Scientist: An arginine on a target loop, close to a glutamate on a helix, marks this site on an Mth938-like domain-containing protein from Hyphomicrobiales. The binder is a nanobody, and numbering runs sequentially along each chain.

Target: MSHRGSILALPSGIRAITLDNITDIDAALIDLALAEPAGLDILIIGSGAQLTPISLTHKNKLKAAGVGCETMATGAAVRTYNLLTDEGRRAGALLIAVA

Starting design: DVQLVESGGGLVQPGGSLRLSCAYSGSIRSFLGMDWYRQAPGKERELVAGIRTRGANYADSTNYADSVKGRFTISRDSAKNTVYLQMNSLKPEDTAVYYCNALAITAEGAGHYWGQGTQVTVSS

This is the structural model for those sequences.
Amino acid sequence: MSHRGSILALPSGIRAITLDNITDIDAALIDLALAEPAGLDILIIGSGAQLTPISLTHKNKLKAAGVGCETMATGAAVRTYNLLTDEGRRAGALLIAVA
Amino acid sequence: DVQLVESGGGLVQPGGSLRLSCAYSGSIRSFLGMDWYRQAPGKERELVAGIRTRGANYADSTNYADSVKGRFTISRDSAKNTVYLQMNSLKPEDTAVYYCNALAITAEGAGHYWGQGTQVTVSS
Repeated sequence: MSHRGSILALPSGIRAITLDNITDIDAALIDLALAEPAGLDILIIGSGAQLTPISLTHKNKLKAAGVGCETMATGAAVRTYNLLTDEGRRAGALLIAVA
Repeated sequence: DVQLVESGGGLVQPGGSLRLSCAYSGSIRSFLGMDWYRQAPGKERELVAGIRTRGANYADSTNYADSVKGRFTISRDSAKNTVYLQMNSLKPEDTAVYYCNALAITAEGAGHYWGQGTQVTVSS
């Protein structure tokens, strides 16, 4: 019920997403983040109430494109994203709502 | 925890050079950037130079205070977890305690961390 709050925040805009779990991330979401016109320095992943790692396939895809990736609990991810955007960084956040 | 250790300060004649180092260590998931600040006695702490990481396929970006452009160069050696400030053509006005400040991501998220400072004295 709480996936209404899951979002993908990118320099180009913020989008609601319908994900309950980090394991449901597909390649299309990663591709969308990597398609940012001005580029993306880092993608912050908020994995829910607790840290749950993303798949190695997704992590390697981000690394190959030169985009940093850090996963943490969603609360910490929101704070980190806000700090990075206040610093003028090209940051994205994929925030899984707390289930 | 994040530790920053500055080194390389000292006494130097006008026109001389020094290289400051700031080594970062601890529970760092990602290093995002570093600024050098300086504070002369009785003055406010001021930004001197900054370096910011970008994605792995991009060169770091740098910025400098107008008072040091052309004389100071900031650089990073990621293999050594160290940021350098090369200071050339030093002037008495550069005398200050120099502090490094890192932006890093830890288990608790992003934060800023300060070193203890290193003294630079430029005098004849």

Colleague: Every structure and outcome here is computed, not measured. Initially, the binder's CDR1 meets target E70, T71 and R89, CDR2 reaches G66, E87 and R89, and CDR3 covers E70 and the helix bearing T80, L83 and E87.

Scientist: Does affinity improve with T to P at position 53, L to Y at position 103 and G to P at position 109?

Colleague: No, predicted affinity drops. No reliable pose emerges. Originally, T53 in CDR2 makes a backbone hydrogen bond to target R89, while in CDR3, L103 packs against L83 and E87 and G109 grazes the target. Prolines may strain the loops, but no single change can be blamed.

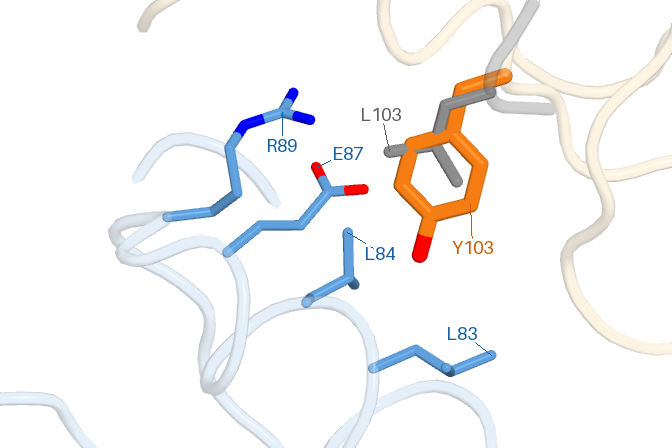
L to Y at position 103 near target L83, L84, E87 and R89, with the old side chain gray, the new orange and target residues blue. Dashes in these pictures mark polar contacts in a single prediction; some don't hold up in repeat predictions, and the text doesn't count them.

Scientist: How do G to Y at position 33, E to D at position 108 and A to E at position 110 compare with the incumbent?

Colleague: The design probably underperforms it. Its placement is uncertain. G33 in CDR1 and E108 in CDR3 originally make little contact, but A110 nestles against target T80 and L83, where a charge might be unwelcome.

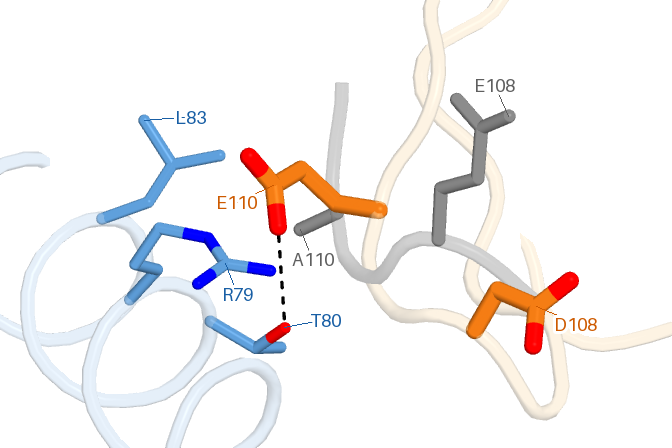
A to E at position 110 and E to D at position 108, with target R79, T80 and L83.

Scientist: Does G to P at position 111 weaken binding?

Colleague: Yes, it is predicted to be weaker. No dependable pose remains. This CDR3 glycine only brushes target L83, so proline may be restricting the loop's shape.

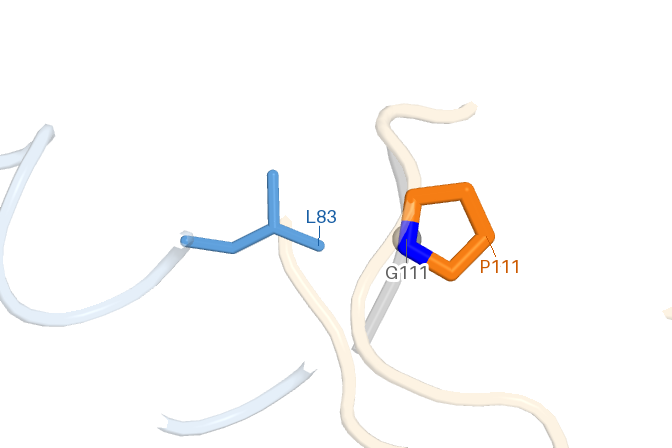
G to P at position 111, with target L83.

Scientist: Would H to Y at position 112 compromise the hold?

Colleague: Unlikely; the predicted hold tightens greatly, and this becomes the incumbent. The CDR3 histidine hydrogen-bonds to target E87. Tyrosine keeps that bond and packs against L83 and E87, so its larger ring plausibly covers the helix better. In CDR2, R54 gains packing with target D41, while T53 loses its bond to R89.

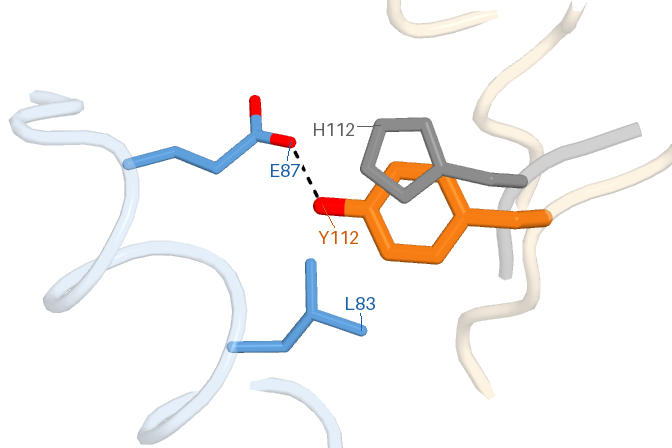
H to Y at position 112, with target L83 and E87.

Scientist: Does S to G at position 30 improve affinity?

Colleague: No, computed affinity falls. The CDR1 serine hydrogen-bonds to and rests against E70 on a target strand. Glycine, lacking a side chain, scarcely reaches it.

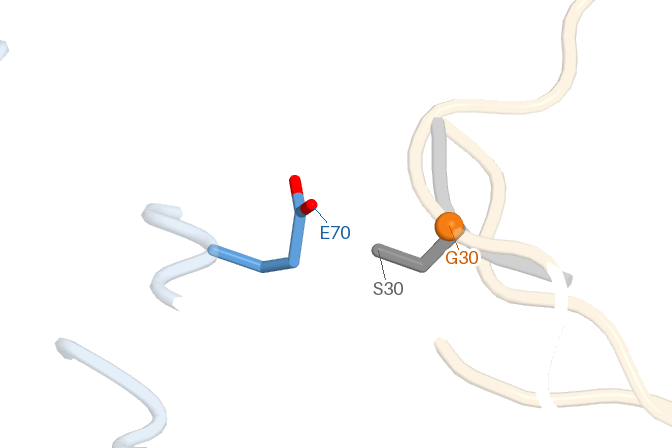
S to G at position 30, with target E70.

Scientist: How does G to T at position 33 measure up?

Colleague: It probably falls short of the incumbent. Threonine hydrogen-bonds to target R89, which glycine only skims, but binder S30 and Y112 lose packing against E70 and E87. The new bond may come at the expense of fit elsewhere.

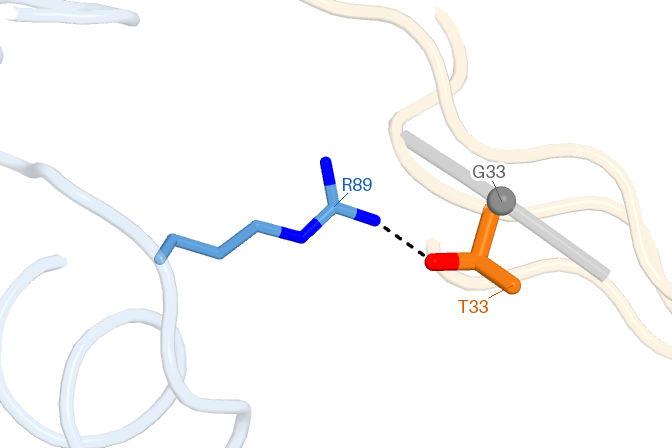
G to T at position 33, with target R89.

Scientist: Does R to K at position 54 make a weaker binder?

Colleague: No, predicted binding is about unchanged, and the incumbent stays. Arginine forms a salt bridge with target D41, whereas lysine makes no lasting contact. Other contacts shift both ways, and the bridge looks dispensable.

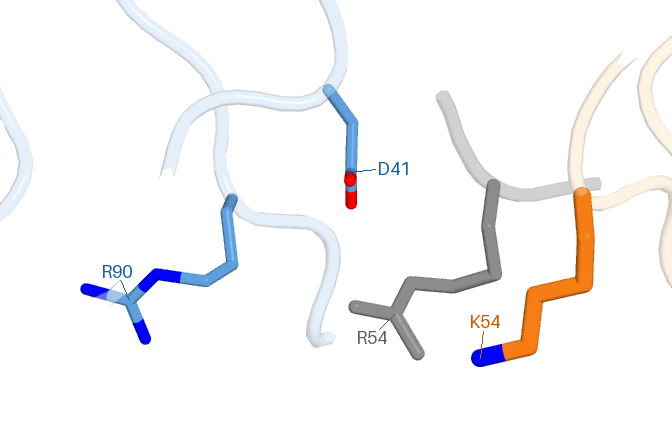
R to K at position 54, with target D41 and R90.

Scientist: Would S to R at position 30 loosen the hold?

Colleague: Unlikely; the modelled hold tightens, and the change carries forward. Serine's hydrogen bond to target E70 becomes a salt bridge, and the longer side chain also lies against G68. Binder T53 regains its bond to R89. Either reach or charge could be helping.

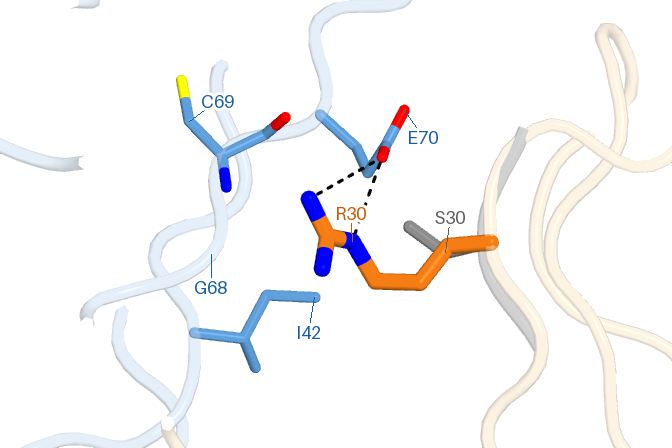
S to R at position 30, with target I42, G68, C69 and E70.

Scientist: Do Y to T at position 58, L to Y at position 103 and G to Y at position 109 raise affinity?

Colleague: No, predicted affinity drops sharply. The binder finds no convincing pose. In the incumbent, Y58 in CDR2 and G109 make only glancing contact, while L103 packs against target L83. Two new aromatic rings could crowd CDR3, though neither is isolated.

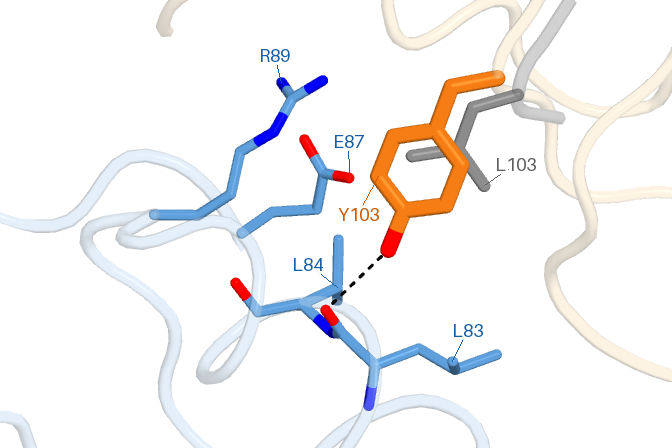
L to Y at position 103, with target L83, L84, E87 and R89.

Scientist: Evaluate R to K at position 29, G to E at position 55 and Y to E at position 112.

Colleague: Together they probably underperform the incumbent. In CDR1, lysine keeps arginine's bond to the target T71 backbone. In CDR2, E55 lies against target D41 in place of glycine's backbone hydrogen bond, and E112 loses tyrosine's contacts with L83 and E87. Putting acids near acids may contribute.

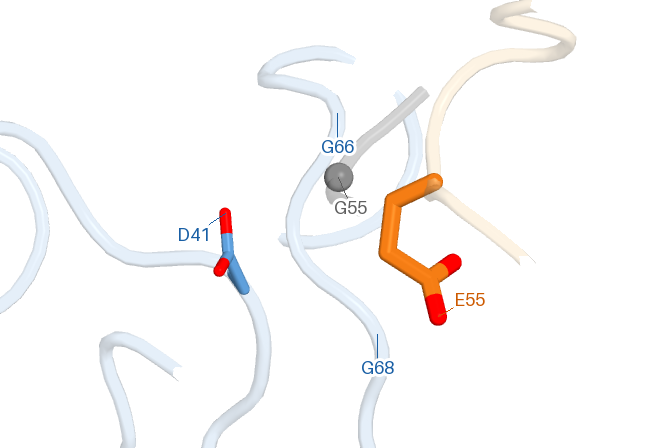
G to E at position 55, with target D41, G66 and G68.

Scientist: Does R to S at position 52 weaken binding?

Colleague: Yes, weaker binding is expected. This CDR2 arginine forms a salt bridge with target E87 and packs against R89 despite their like charges. Serine loses the bridge and hardly reaches R89, suggesting that arginine's contacts outweigh the repulsion.

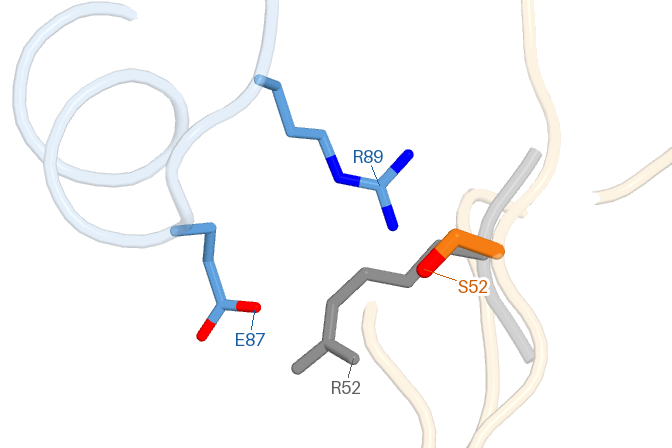
R to S at position 52, with target E87 and R89.

Scientist: Would G to A at position 109 compromise the hold?

Colleague: Yes, the prediction is a much weaker hold. Glycine grazes target M72 and T80, while alanine packs against A76, and binder R29 gains a salt bridge with E70. These contacts don't explain the loss; perhaps the loop needs a backbone shape that favors glycine.

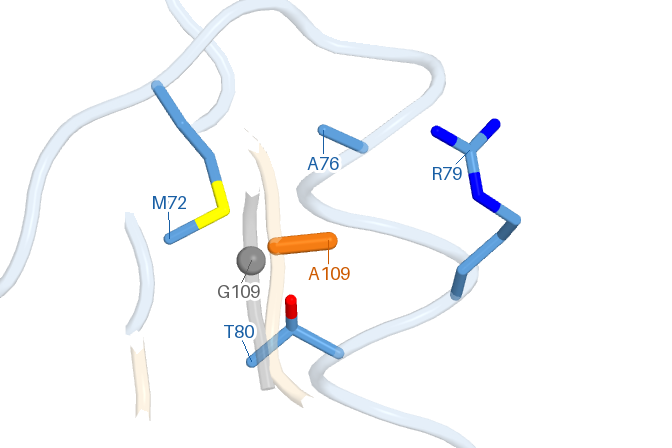
G to A at position 109, with target M72, A76, R79 and T80.

Scientist: Does affinity improve with R to L at position 29, L to Y at position 32 and Y to M at position 58?

Colleague: No, computed affinity falls steeply. No trustworthy pose results. In the incumbent, R29 bonds to the target T71 backbone and L32's backbone bonds to R89. Disturbing both CDR1 anchors may be responsible, but the changes can't be separated.

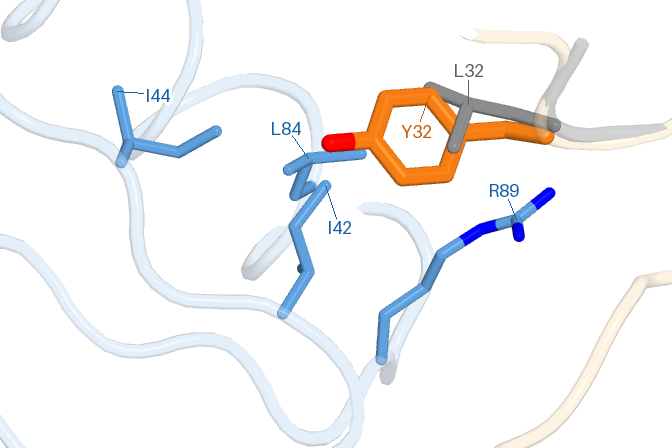
L to Y at position 32, laid onto the earlier design's pose, with target I42, I44, L84 and R89.

Scientist: How does R to L at position 30 compare?

Colleague: It probably matches the incumbent, which stays. Leucine gives up the salt bridge with target E70 and only brushes I42 and E70, while binder A56 loses contact with G66. The contacts don't explain the tie, but alongside glycine and serine, it suggests size matters more than charge.

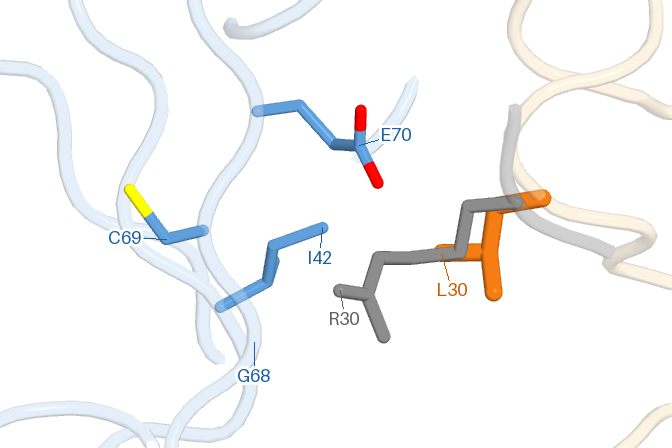
R to L at position 30, with target I42, G68, C69 and E70.

Scientist: Do R to K at position 54, G to H at position 55 and A to Q at position 110 weaken binding?

Colleague: Yes, it is predicted to be far weaker. The binder adopts a different pose. K54 and H55 lose the original contacts with target D41, and Q110 leaves T80 and L83 to bond with the D41 backbone. Lysine alone is tolerated in an earlier design, so suspicion falls on the other two.

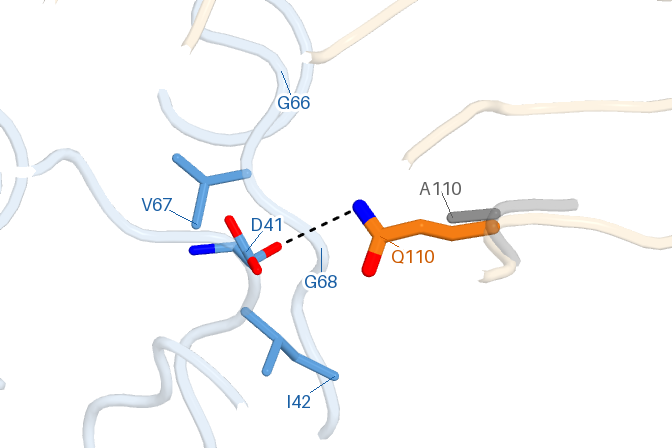
A to Q at position 110, with the old binder laid onto the new pose and target D41, I42, G66, V67 and G68.

Scientist: Would R to S at position 54, G to I at position 55 and Y to G at position 58 compromise the hold?

Colleague: Unlikely; the predicted hold tightens, making this the incumbent. S54 gives up the salt bridge with target D41, G58 makes no steady contact, and binder A56 lets go of G66. I55 replaces glycine's hydrogen bond with packing against D41 and I42. That nonpolar contact could explain the gain, though the credit belongs to the set.

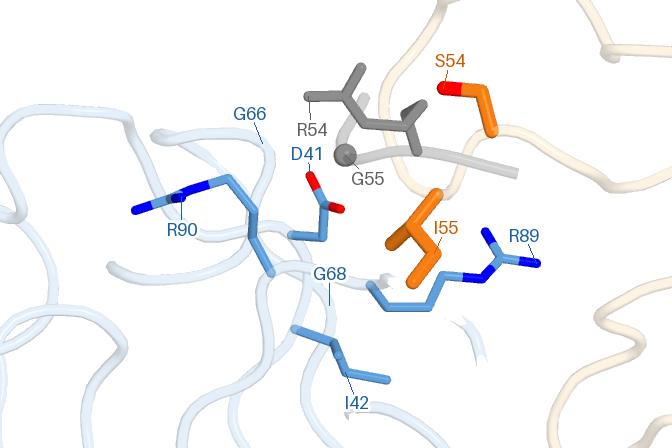
G to I at position 55 and R to S at position 54, with target D41, I42, G66, G68, R89 and R90.

Scientist: Do I to M at position 105, G to Q at position 109 and A to F at position 110 improve affinity?

Colleague: No, modelled affinity drops greatly. M105 packs against target E70 as isoleucine does, and F110 adds L84 to alanine's contacts. However, Q109 has no steady partner and binder L103 loses L83. Extra bulk may displace CDR3, and replacing G109 is costly even alone.

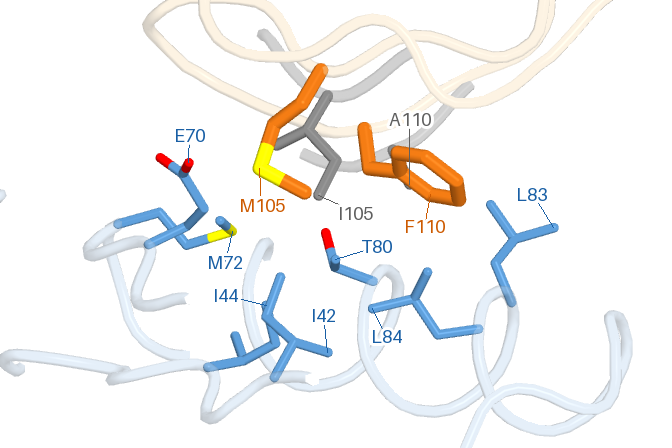
I to M at position 105 and A to F at position 110, with target I42, E70, M72, T80, L83 and L84.

Scientist: Evaluate L to I at position 32, L to G at position 103 and I to P at position 105.

Colleague: The design probably falls far below the incumbent. Its pose is unresolved. The original residues contact target R89, L83, E87 and E70, and stripping L103's side chain while stiffening position 105 plausibly undermines CDR3.

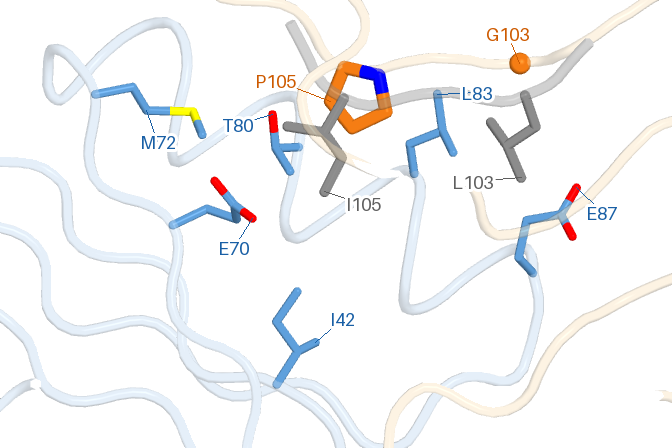
I to P at position 105 and L to G at position 103, laid onto the earlier design's pose, with target E70, M72, T80, L83 and E87.

Scientist: Which design is best overall?

Colleague: The one carrying R30, S54, I55, G58 and Y112, which is predicted to bind far better than the start, with a confidently modelled interface.

Final design: DVQLVESGGGLVQPGGSLRLSCAYSGSIRRFLGMDWYRQAPGKERELVAGIRTSIANGADSTNYADSVKGRFTISRDSAKNTVYLQMNSLKPEDTAVYYCNALAITAEGAGYYWGQGTQVTVSS

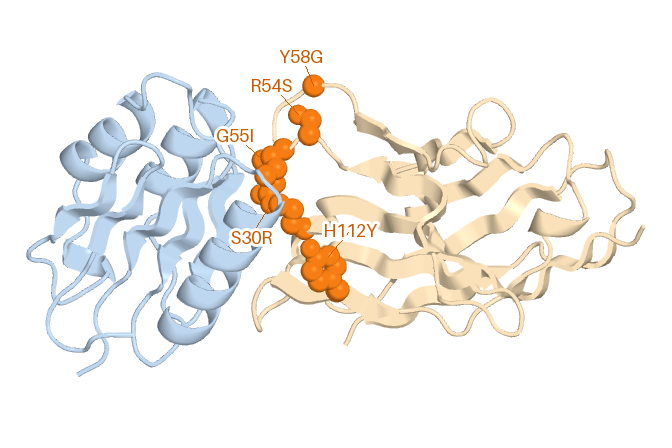
The final complex, with the target pale blue, the binder pale orange and side chains that differ from the start as orange spheres.

Scientist: What does this target want from a binder?

Colleague: The predictions favor covering target L83 and E87 with binder Y112, which both packs and hydrogen-bonds, and keeping R52 paired with E87. Near target E70 they favor a long side chain at position 30, with arginine and leucine comparable. Nonpolar I55 against target D41 and I42 looks useful, though its evidence comes from a combination, and a positive charge at position 54 seems unnecessary.

The best design also retains R29's bond to target T71, backbone bonds from L32 and T53 to R89, nonpolar L103 and I105, and small A110 against T80 and L83. The predictions favor keeping glycine at positions 33, 109 and 111. Less certainly, they disfavor bulk at positions 103 and 110 and acids facing target D41 or E87.